# A helical minibinder against a Litoribacter outer membrane barrel

The surface covered in this study belonged to an outer membrane beta-barrel protein from Litoribacter. It combined a largely hydrophobic face of the strands with neighboring loops and part of the N-terminal helical segment. The binder, a helical protein of 92 residues, lay across it mainly through its first helix.

Target sequence, possibly one domain of the protein: MKKNLWILFFLTCLNLDGLAQGYSNKTPRHSLFFAAGPGFMYADNGGRLSMLDFKTRPTFDAGYIYHLTPKLGIRATLGTQWLQSNTQVPDRTIEKWGERNQAFAFSGNAYYFDIMPEITIGDPYKKSPNRFYGGVGLGILQVYRTQQTLIAENIITKDAFTQTAYFPIRFGYLRQLNLNWSAGAEGSFFFTLSDDLDGNVGYNTFGNDYLFQFKLAIRRTLYQ

Starting binder: SEDDENLEMVVLVIFLATLYLLAEYQIKQLEEKQKKYGRSKDRDKMLKFLRKLKKKFKKAIVKLVKKYMKKNGKKKDLKTKIMRKIWKMVMQ

Modelled complex:
Amino acid sequence: MKKNLWILFFLTCLNLDGLAQGYSNKTPRHSLFFAAGPGFMYADNGGRLSMLDFKTRPTFDAGYIYHLTPKLGIRATLGTQWLQSNTQVPDRTIEKWGERNQAFAFSGNAYYFDIMPEITIGDPYKKSPNRFYGGVGLGILQVYRTQQTLIAENIITKDAFTQTAYFPIRFGYLRQLNLNWSAGAEGSFFFTLSDDLDGNVGYNTFGNDYLFQFKLAIRRTLYQ
Amino acid sequence: SEDDENLEMVVLVIFLATLYLLAEYQIKQLEEKQKKYGRSKDRDKMLKFLRKLKKKFKKAIVKLVKKYMKKNGKKKDLKTKIMRKIWKMVMQ
């Protein structure tokens, strides 16, 4: 299992060899982008995905794309997402988590950086203002939080920090507005390798904590 | 160009293979939790969804690798080696 994930990580890194070989004959292009919108976290104390019962908070991204071919670019993203727990946890569950020194509530921020190959879907050779894109990458995520635990009928508040690797998965749409500007929307899903972003380890229904985002995006393509 | 198209195909297959393995990883994590903590309706639904997704990713990978190998199967370059390794991985 983990061996196959390391193989995929290695194969992702091997894409860089193709970069060096394929692009000596082309003028490179650059894009900058910004995105903002709501996001939420799936975790033990963050709500249930099947109920869509999550606390949404703002997220902001900024980044850069180096375009390798008409369909393929390498994207670097730097971003932040506010995080907050869902307050609708039953008292018995809060007590069970407290017996294991696990938080029932938290608030804080995630900060993240990733590298993602991005593929445009559709025919780049047609003059169409509409483009769809997607990608899977690899990054690092940091969560700074204040969390609450119920211990012996007392609520204990403390600050905590968790850092983990993650695989961003993004799909988006852009409409070309003019030669240099595009605008649209982007959905993001962060498959994190941690069960402790919310301060609650072990009872997560799905085993890992996830971040979800839906953002409006703008891009500026920089020629020359 | 043909080299650009081949690179784009390899990156797409790697993208799908990554999704395939993430689905496989999540399936195994959920199966272990079912053994340890018992069955859950939410876990059963997610397992069914992930198994369907894994199957769809596998089908797409196989289709694209076959297409690539029909055109490039006799080449001894890194791109073709990667495609063969991905094929072997999903056909296990």

All structures were computed, and every effect on binding described here came from a calculated interface score rather than an experiment. Each trial mutated the running best, initially the starting binder, and was compared with it.

## Trial 1: D42K

D42K, in the binder's second helix, left predicted affinity about the same. The aspartate had formed a salt bridge with target R48 and a hydrogen bond to S50, whereas the lysine rested against L49. That a charge reversal cost so little suggested that the salt bridge contributed little overall. The starting design remained the running best.

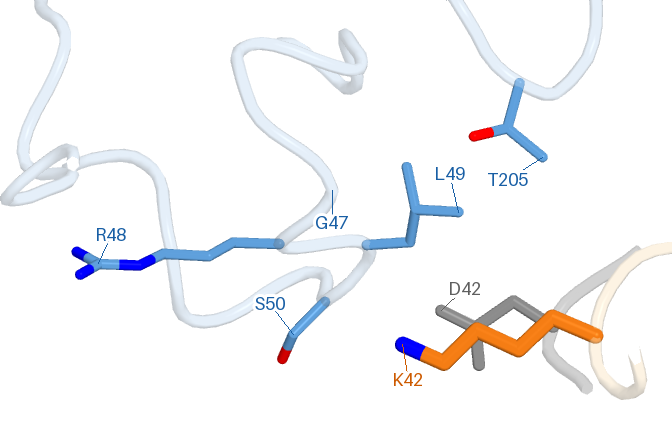
D42K near target R48, L49 and S50, with the old side chain gray, the new one orange and target residues blue, as in all the close-ups. The close-ups each come from a single predicted structure, whose polar contacts are dashed; the text counts only contacts that most of the models share.

## Trial 2: L22Y

With L22Y, in the first helix, the design came out far behind in the prediction. The leucine had packed against target F167 and F191, and the variant could not be placed with confidence. Tyrosine's rigid ring and polar hydroxyl were plausibly a poor fit between these aromatic residues. L22 stayed.

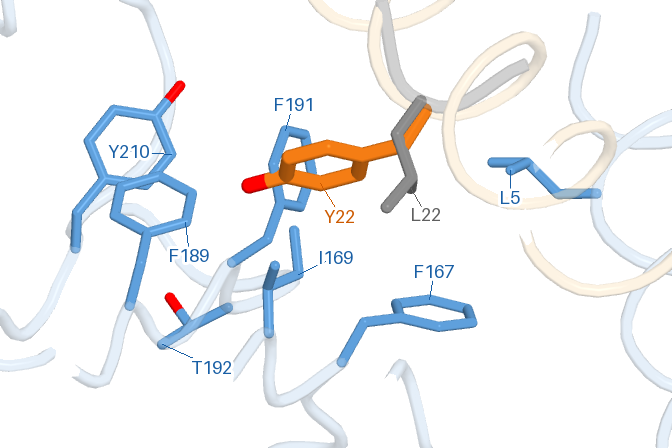
L22Y near target F167, I169 and F191, with the variant laid onto the earlier pose.

## Trial 3: Q29K and L30D

Q29K and L30D together were superior by the score. Binder position 29 only grazed the target loop, at N208 before and at G207 and N208 afterward. D30 kept the leucine's packing on target F206 and added a hydrogen bond to the G207 backbone. Binder T18 also reached F167, Y25 reached L193, and K33 bonded to the F206 backbone, although R43 left T205.

Closer engagement of the loop may have helped, but neither mutation could be credited separately. Both entered the running best.

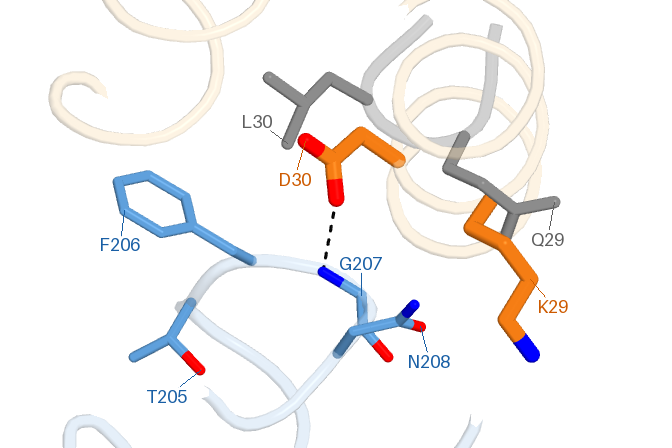
L30D and Q29K beside target T205, F206, G207 and N208.

## Trial 4: D30Y and K36D

The pair D30Y and K36D lowered predicted affinity. Y30 made no lasting contact, giving up the aspartate's hold on target F206 and G207, while position 36 engaged the target in neither form. The contacts that binder T18, Y25 and K33 had just gained disappeared, despite new packing on target K2, T12 and I119. Position 30 seemed the likelier cause, though the charge reversal could have mattered too. Neither was kept.

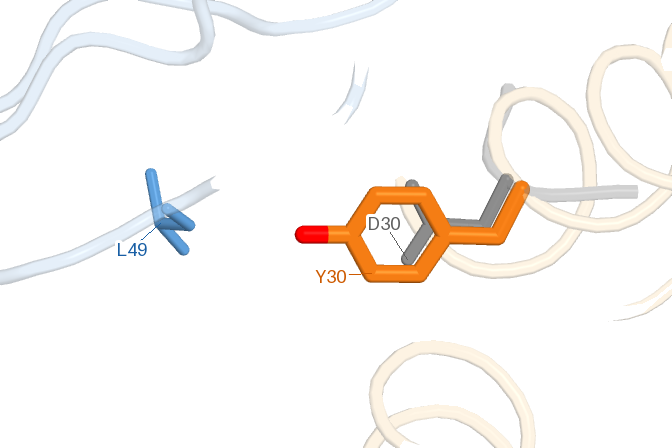
D30Y near target L49, with the old binder laid onto the new pose.

## Trial 5: E8A, L22E and Y25N

Combining E8A, L22E and Y25N gave a design far inferior by the score, with no reliable binding pose. Binder E8 had hydrogen-bonded to target T69 and packed on K71, L22 had lain against F167 and F191, and Y25 against F191 and L193. Placing a charge and a small amide on that hydrophobic patch was probably costly, but the loss of E8 could also have contributed. All three were discarded.

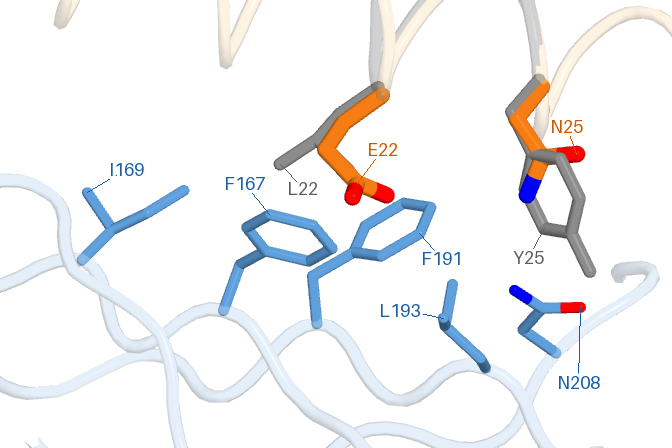
L22E and Y25N near target F167, F191 and L193, with the variant laid onto the earlier pose.

## Trial 6: F15T, Y37K and D42E

The variant carrying F15T, Y37K and D42E came out ahead in the prediction. Binder F15 had covered target P117, I119, G135 and V136; the smaller threonine touched only the last two. K37 replaced the tyrosine's packing on G202 and Y203 with a hydrogen bond to the G202 backbone, and E42 packed on L49, where the aspartate had by then merely brushed F206.

Binder E8 and V11 made further contacts at target T69, K71 and P117, while T18 lost F167, and D30 and K33 each lost a backbone hydrogen bond. These mixed changes did not single out a cause. All three mutations were carried forward.

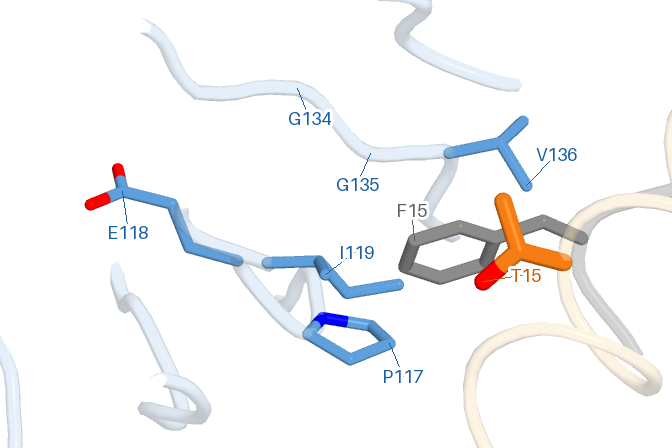
F15T beside target P117, I119, G135 and V136.

## Trial 7: L19M

Predicted affinity was lower with L19M. The binder's leucine had bridged target V136 and I169 on the strands, but methionine reached only V136. Binder K33 gained a salt bridge with target D44, yet Y25 left L193, and Q26 and K33 lost hydrogen bonds to the loop backbone. Leucine's particular shape apparently mattered beyond its hydrophobicity, and it was retained.

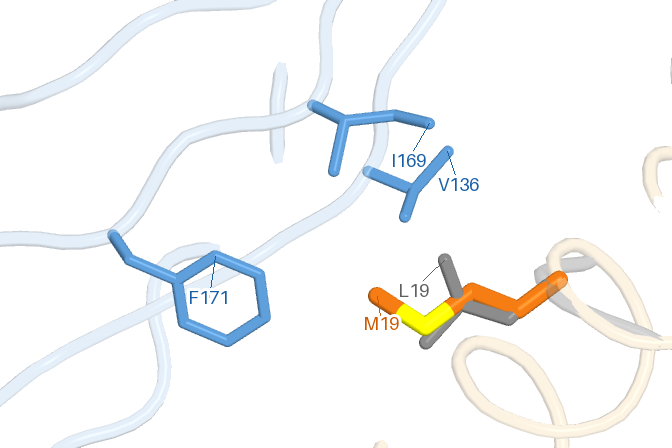
L19M near target V136, I169 and F171, with the old binder laid onto the new pose.

## Trial 8: E42D

Restoring aspartate with E42D left the design level in the prediction. The shorter side chain exchanged packing on target L49 for a hydrogen bond to S50, and binder K29 gained packing on G207. Position 42 again appeared tolerant, which made D42E an unlikely source of the gain in trial 6. The running best kept E42.

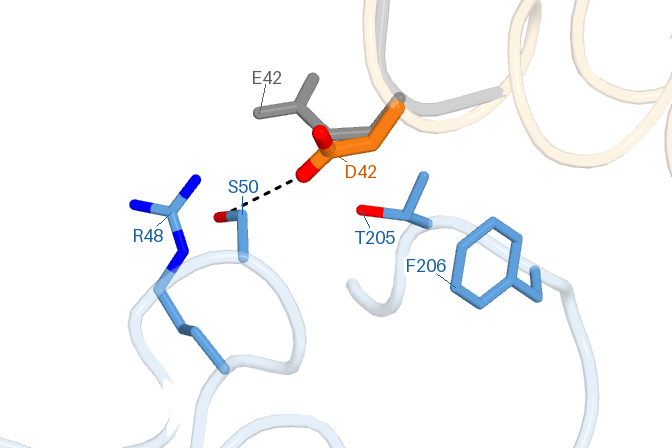
E42D near target R48, S50 and T205, with the old binder laid onto the new pose.

## Trial 9: E8D, L19I and K29H

E8D, L19I and K29H put the design far behind in the prediction, and its placement became uncertain. In the running best, E8 had hydrogen-bonded to target T69 and the K71 backbone, L19 had packed on V136 and I169, and K29 had bonded to the G207 backbone and N208. Shorter reach at 8 and 29, or altered branching at 19, could each have disturbed the fit. None of these seemingly mild mutations was adopted.

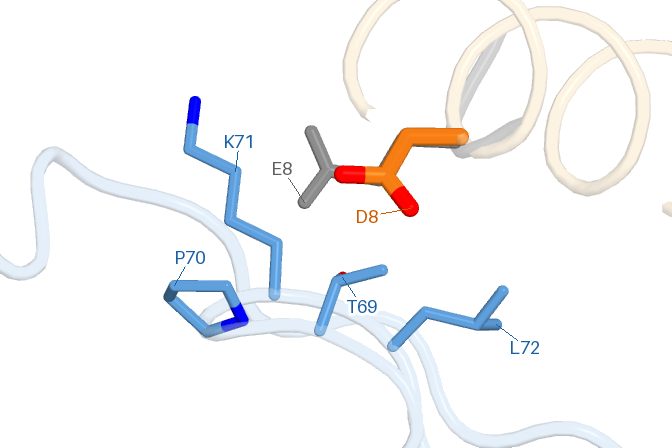
E8D near target T69, K71 and L72, with the variant laid onto the earlier pose.

## Trial 10: T15M

T15M raised predicted affinity. Methionine kept the threonine's contacts with target G135 and V136 and extended to P117 and I119. The pose shifted, bringing binder T18 back to F167 and taking E42 away from L49. Glycine leaves a shallow hollow on a strand surface, and a flexible nonpolar chain probably filled it well while covering the neighbors that phenylalanine had once reached. M15 joined the running best.

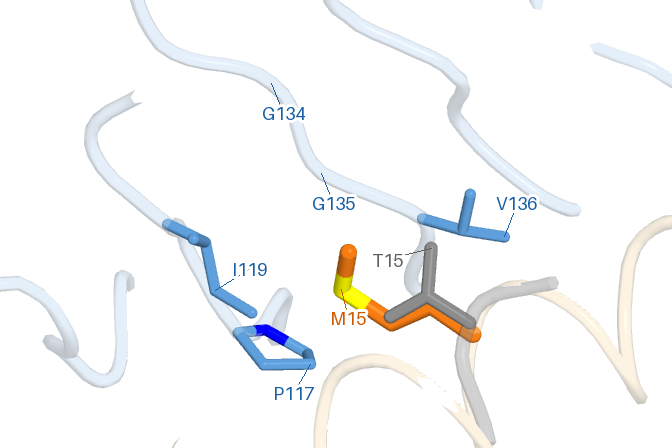
T15M against target P117, I119, G135 and V136.

## Trial 11: D4Y and K33N

D4Y with K33N was about equal by the score. Near the binder's N-terminus, Y4 added target P70 to the existing contact with T69. N33 lost the lysine's hydrogen bond to the N204 backbone, and binder D30 slipped off F206. Either these contacts mattered little or the gains and losses cancelled. The running best was unchanged.

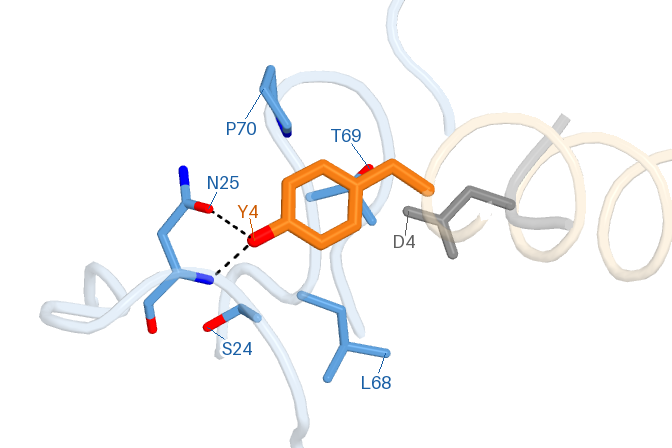
D4Y near target L68, T69 and P70.

## Trial 12: L7V, T18Y and L22F

Predicted affinity was much lower for L7V, T18Y and L22F together. The shorter V7 scarcely reached target L72, on which leucine had packed. Y18 and F22 kept V136 and F191, respectively, but both lost F167. As the pose shifted, binder V11 left P117, and Q26 and K29 lost their bonds to the loop backbone. The two new rings may have crowded the helix out of position, though L7V could have shared the blame. The set was dropped.

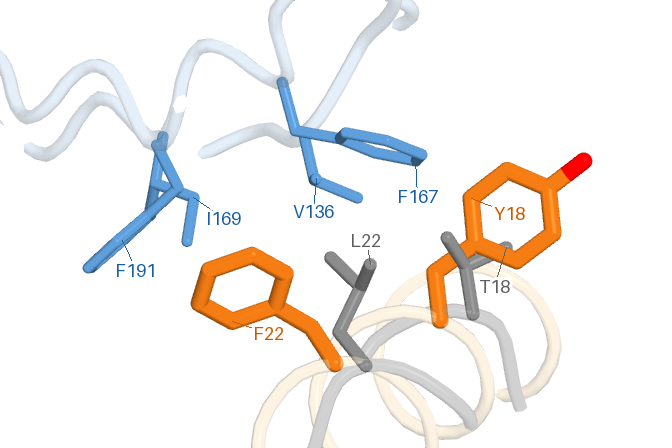
L22F and T18Y near target V136, F167, I169 and F191.

## Trial 13: L7Y, Q26L and K29L

The combination of L7Y, Q26L and K29L was markedly inferior by the score and yielded no dependable complex. Binder L7 had packed on target L72. Q26 had touched F191 while hydrogen-bonding to Y210 and the F206 backbone, and K29 had bonded to G207 and N208. Leucine side chains cannot make those bonds, which offered one explanation; the bulk of Y7 offered another. None was kept.

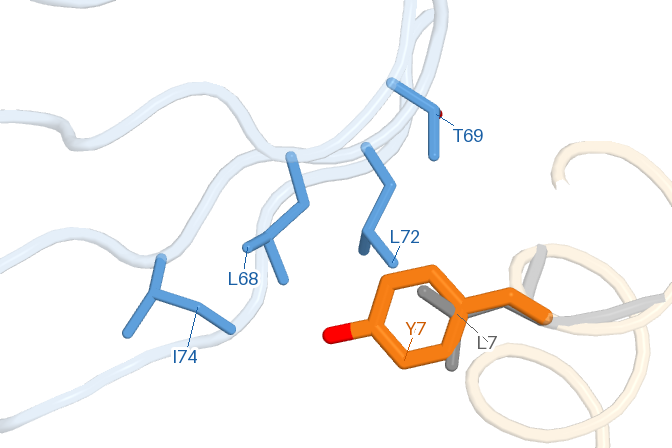
L7Y near target T69, L72 and I74, with the variant laid onto the earlier pose.

## Trial 14: E8T, L19F and Y25Q

With E8T, L19F and Y25Q, predicted affinity fell steeply, and no pose could be trusted. The mutations shortened the binder's link to target T69 and K71, enlarged the residue on V136 and I169, and removed the ring lying on F191 and L193. Each position had figured in an earlier loss, but their separate effects here were unresolved. The running best stood.

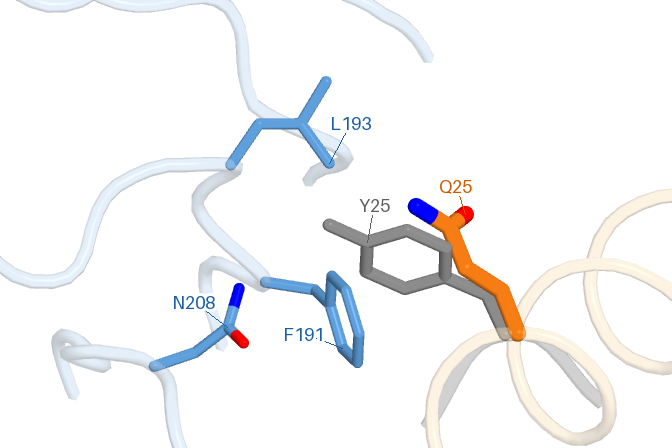
Y25Q near target F191, L193 and N208, with the variant laid onto the earlier pose.

## Trial 15: L7V and M15Y

L7V paired with M15Y came out far behind in the prediction, without a credible pose. Binder L7 had covered target L72, and M15 the patch from P117 and I119 to G135 and V136. Since the starting design had accommodated phenylalanine at 15, a ring alone was a weak explanation. The tyrosine hydroxyl may have been unwelcome, or the cause may have been L7V, also present in trial 12. Both were rejected.

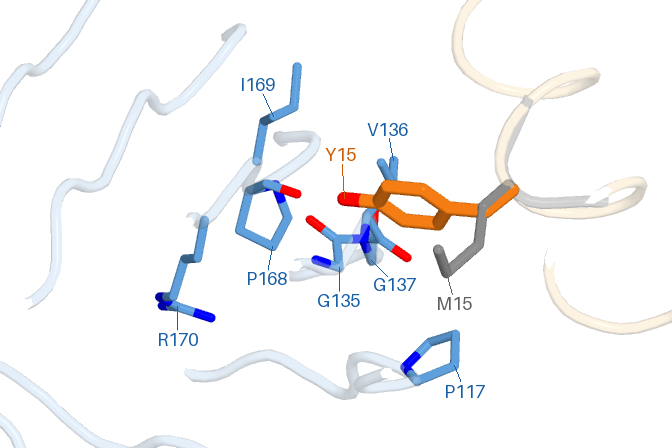
M15Y near target P117, G135, V136 and I169, with the variant laid onto the earlier pose.

## Trial 16: R43Q

R43Q, in the binder's second helix, made no appreciable difference to predicted affinity. Arginine had hydrogen-bonded to the backbone of target T205, and glutamine packed on the same residue instead. Neither the charge nor the bond appeared essential. R43 remained in the running best.

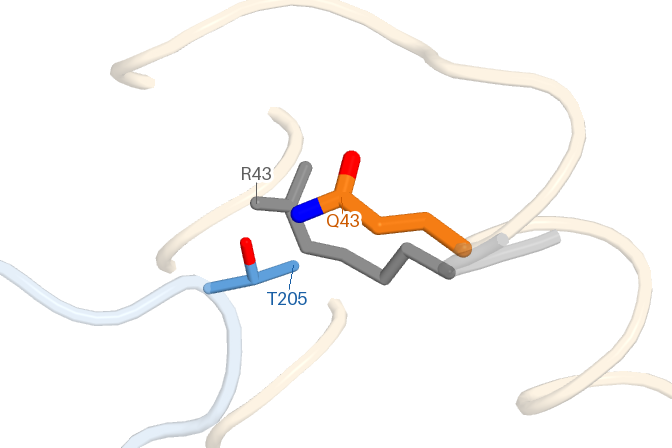
R43Q beside target T205, with the old binder laid onto the new pose.

## Trial 17: D30L

D30L, a return to the starting residue, was superior by the score. Both side chains packed on target F206, but the aspartate had lacked its bond to G207 since trial 6, and leucine was presumably the better partner for an aromatic ring. The pose also shifted, with binder E42 gaining hydrogen bonds to the side chain and backbone of target S50. The result hinted that Q29K had driven the gain in trial 3, although other positions had changed since. L30 was carried forward.

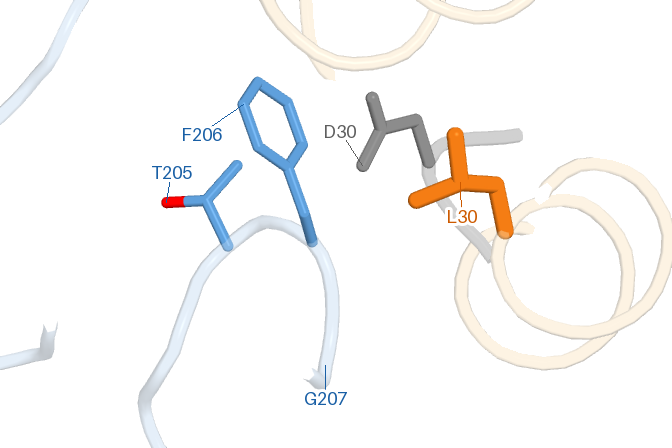
D30L beside target T205, F206 and G207.

## Trial 18: K37M

K37M, in the binder's first helix, came out roughly even in the prediction. Methionine only brushed target G202, whose backbone had accepted a hydrogen bond from the lysine, and binder E42 lost its bond to the S50 backbone. These peripheral bonds seemed to add little. The running best kept K37.

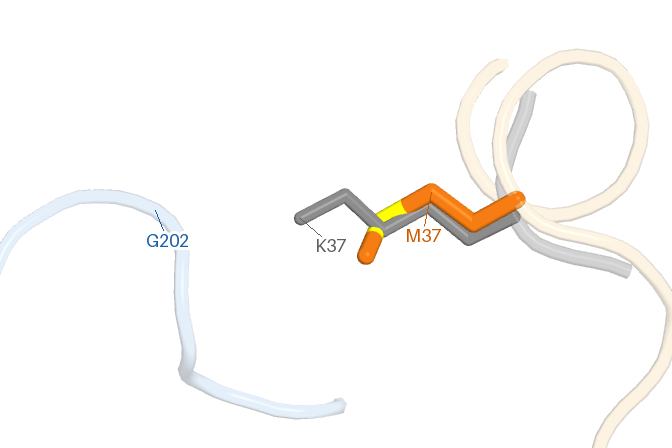
K37M beside target G202.

## The final design

The best design overall was that of trial 17, which differed from the start by F15M, Q29K, Y37K and D42E. It was far superior to the starting binder by the score, and its interface was predicted with confidence.

Final binder: SEDDENLEMVVLVIMLATLYLLAEYQIKKLEEKQKKKGRSKERDKMLKFLRKLKKKFKKAIVKLVKKYMKKNGKKKDLKTKIMRKIWKMVMQ

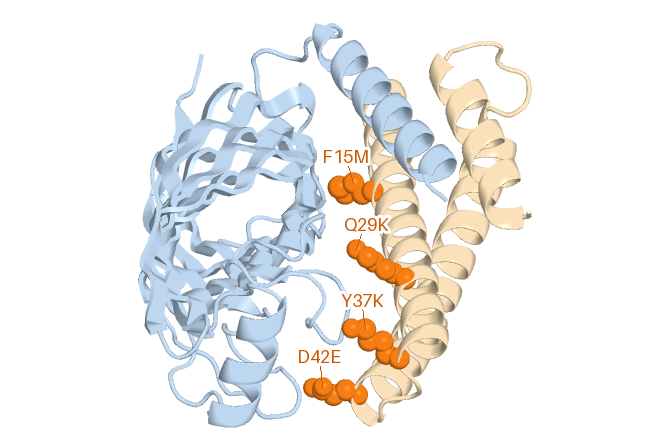
The final complex, with the target pale blue, the binder pale orange and the side chains that differ from the start shown as orange spheres.

## What the predictions favored

The predictions favored a closely fitted nonpolar stripe along the binder's first helix. Single mutations supported methionine over threonine at 15, covering target P117, I119, G135 and V136; leucine at 19, bridging V136 and I169; leucine at 22, against F167 and F191; and leucine over aspartate at 30, on F206. Binder L7 on target L72 and Y25 on F191 and L193 extended the stripe, though they were tested only in combinations.

Polar side chains with sufficient reach flanked these contacts: binder E8 at target T69 and K71, Q26 at Y210 and the F206 backbone, and K29 at G207 and N208. Every variant that replaced one of them fared much worse in the prediction, always with other mutations present. Binder positions 37, 42 and 43 were more permissive, as were 4 and 33 when changed together.

The changes to avoid, by these predictions, were tyrosine at 22 and methionine at 19. Grouped mutations also argued, less directly, against new aromatic rings at 7, 18, 19 and 22, valine at 7, and charged or small polar residues facing the hydrophobic patch around target F191.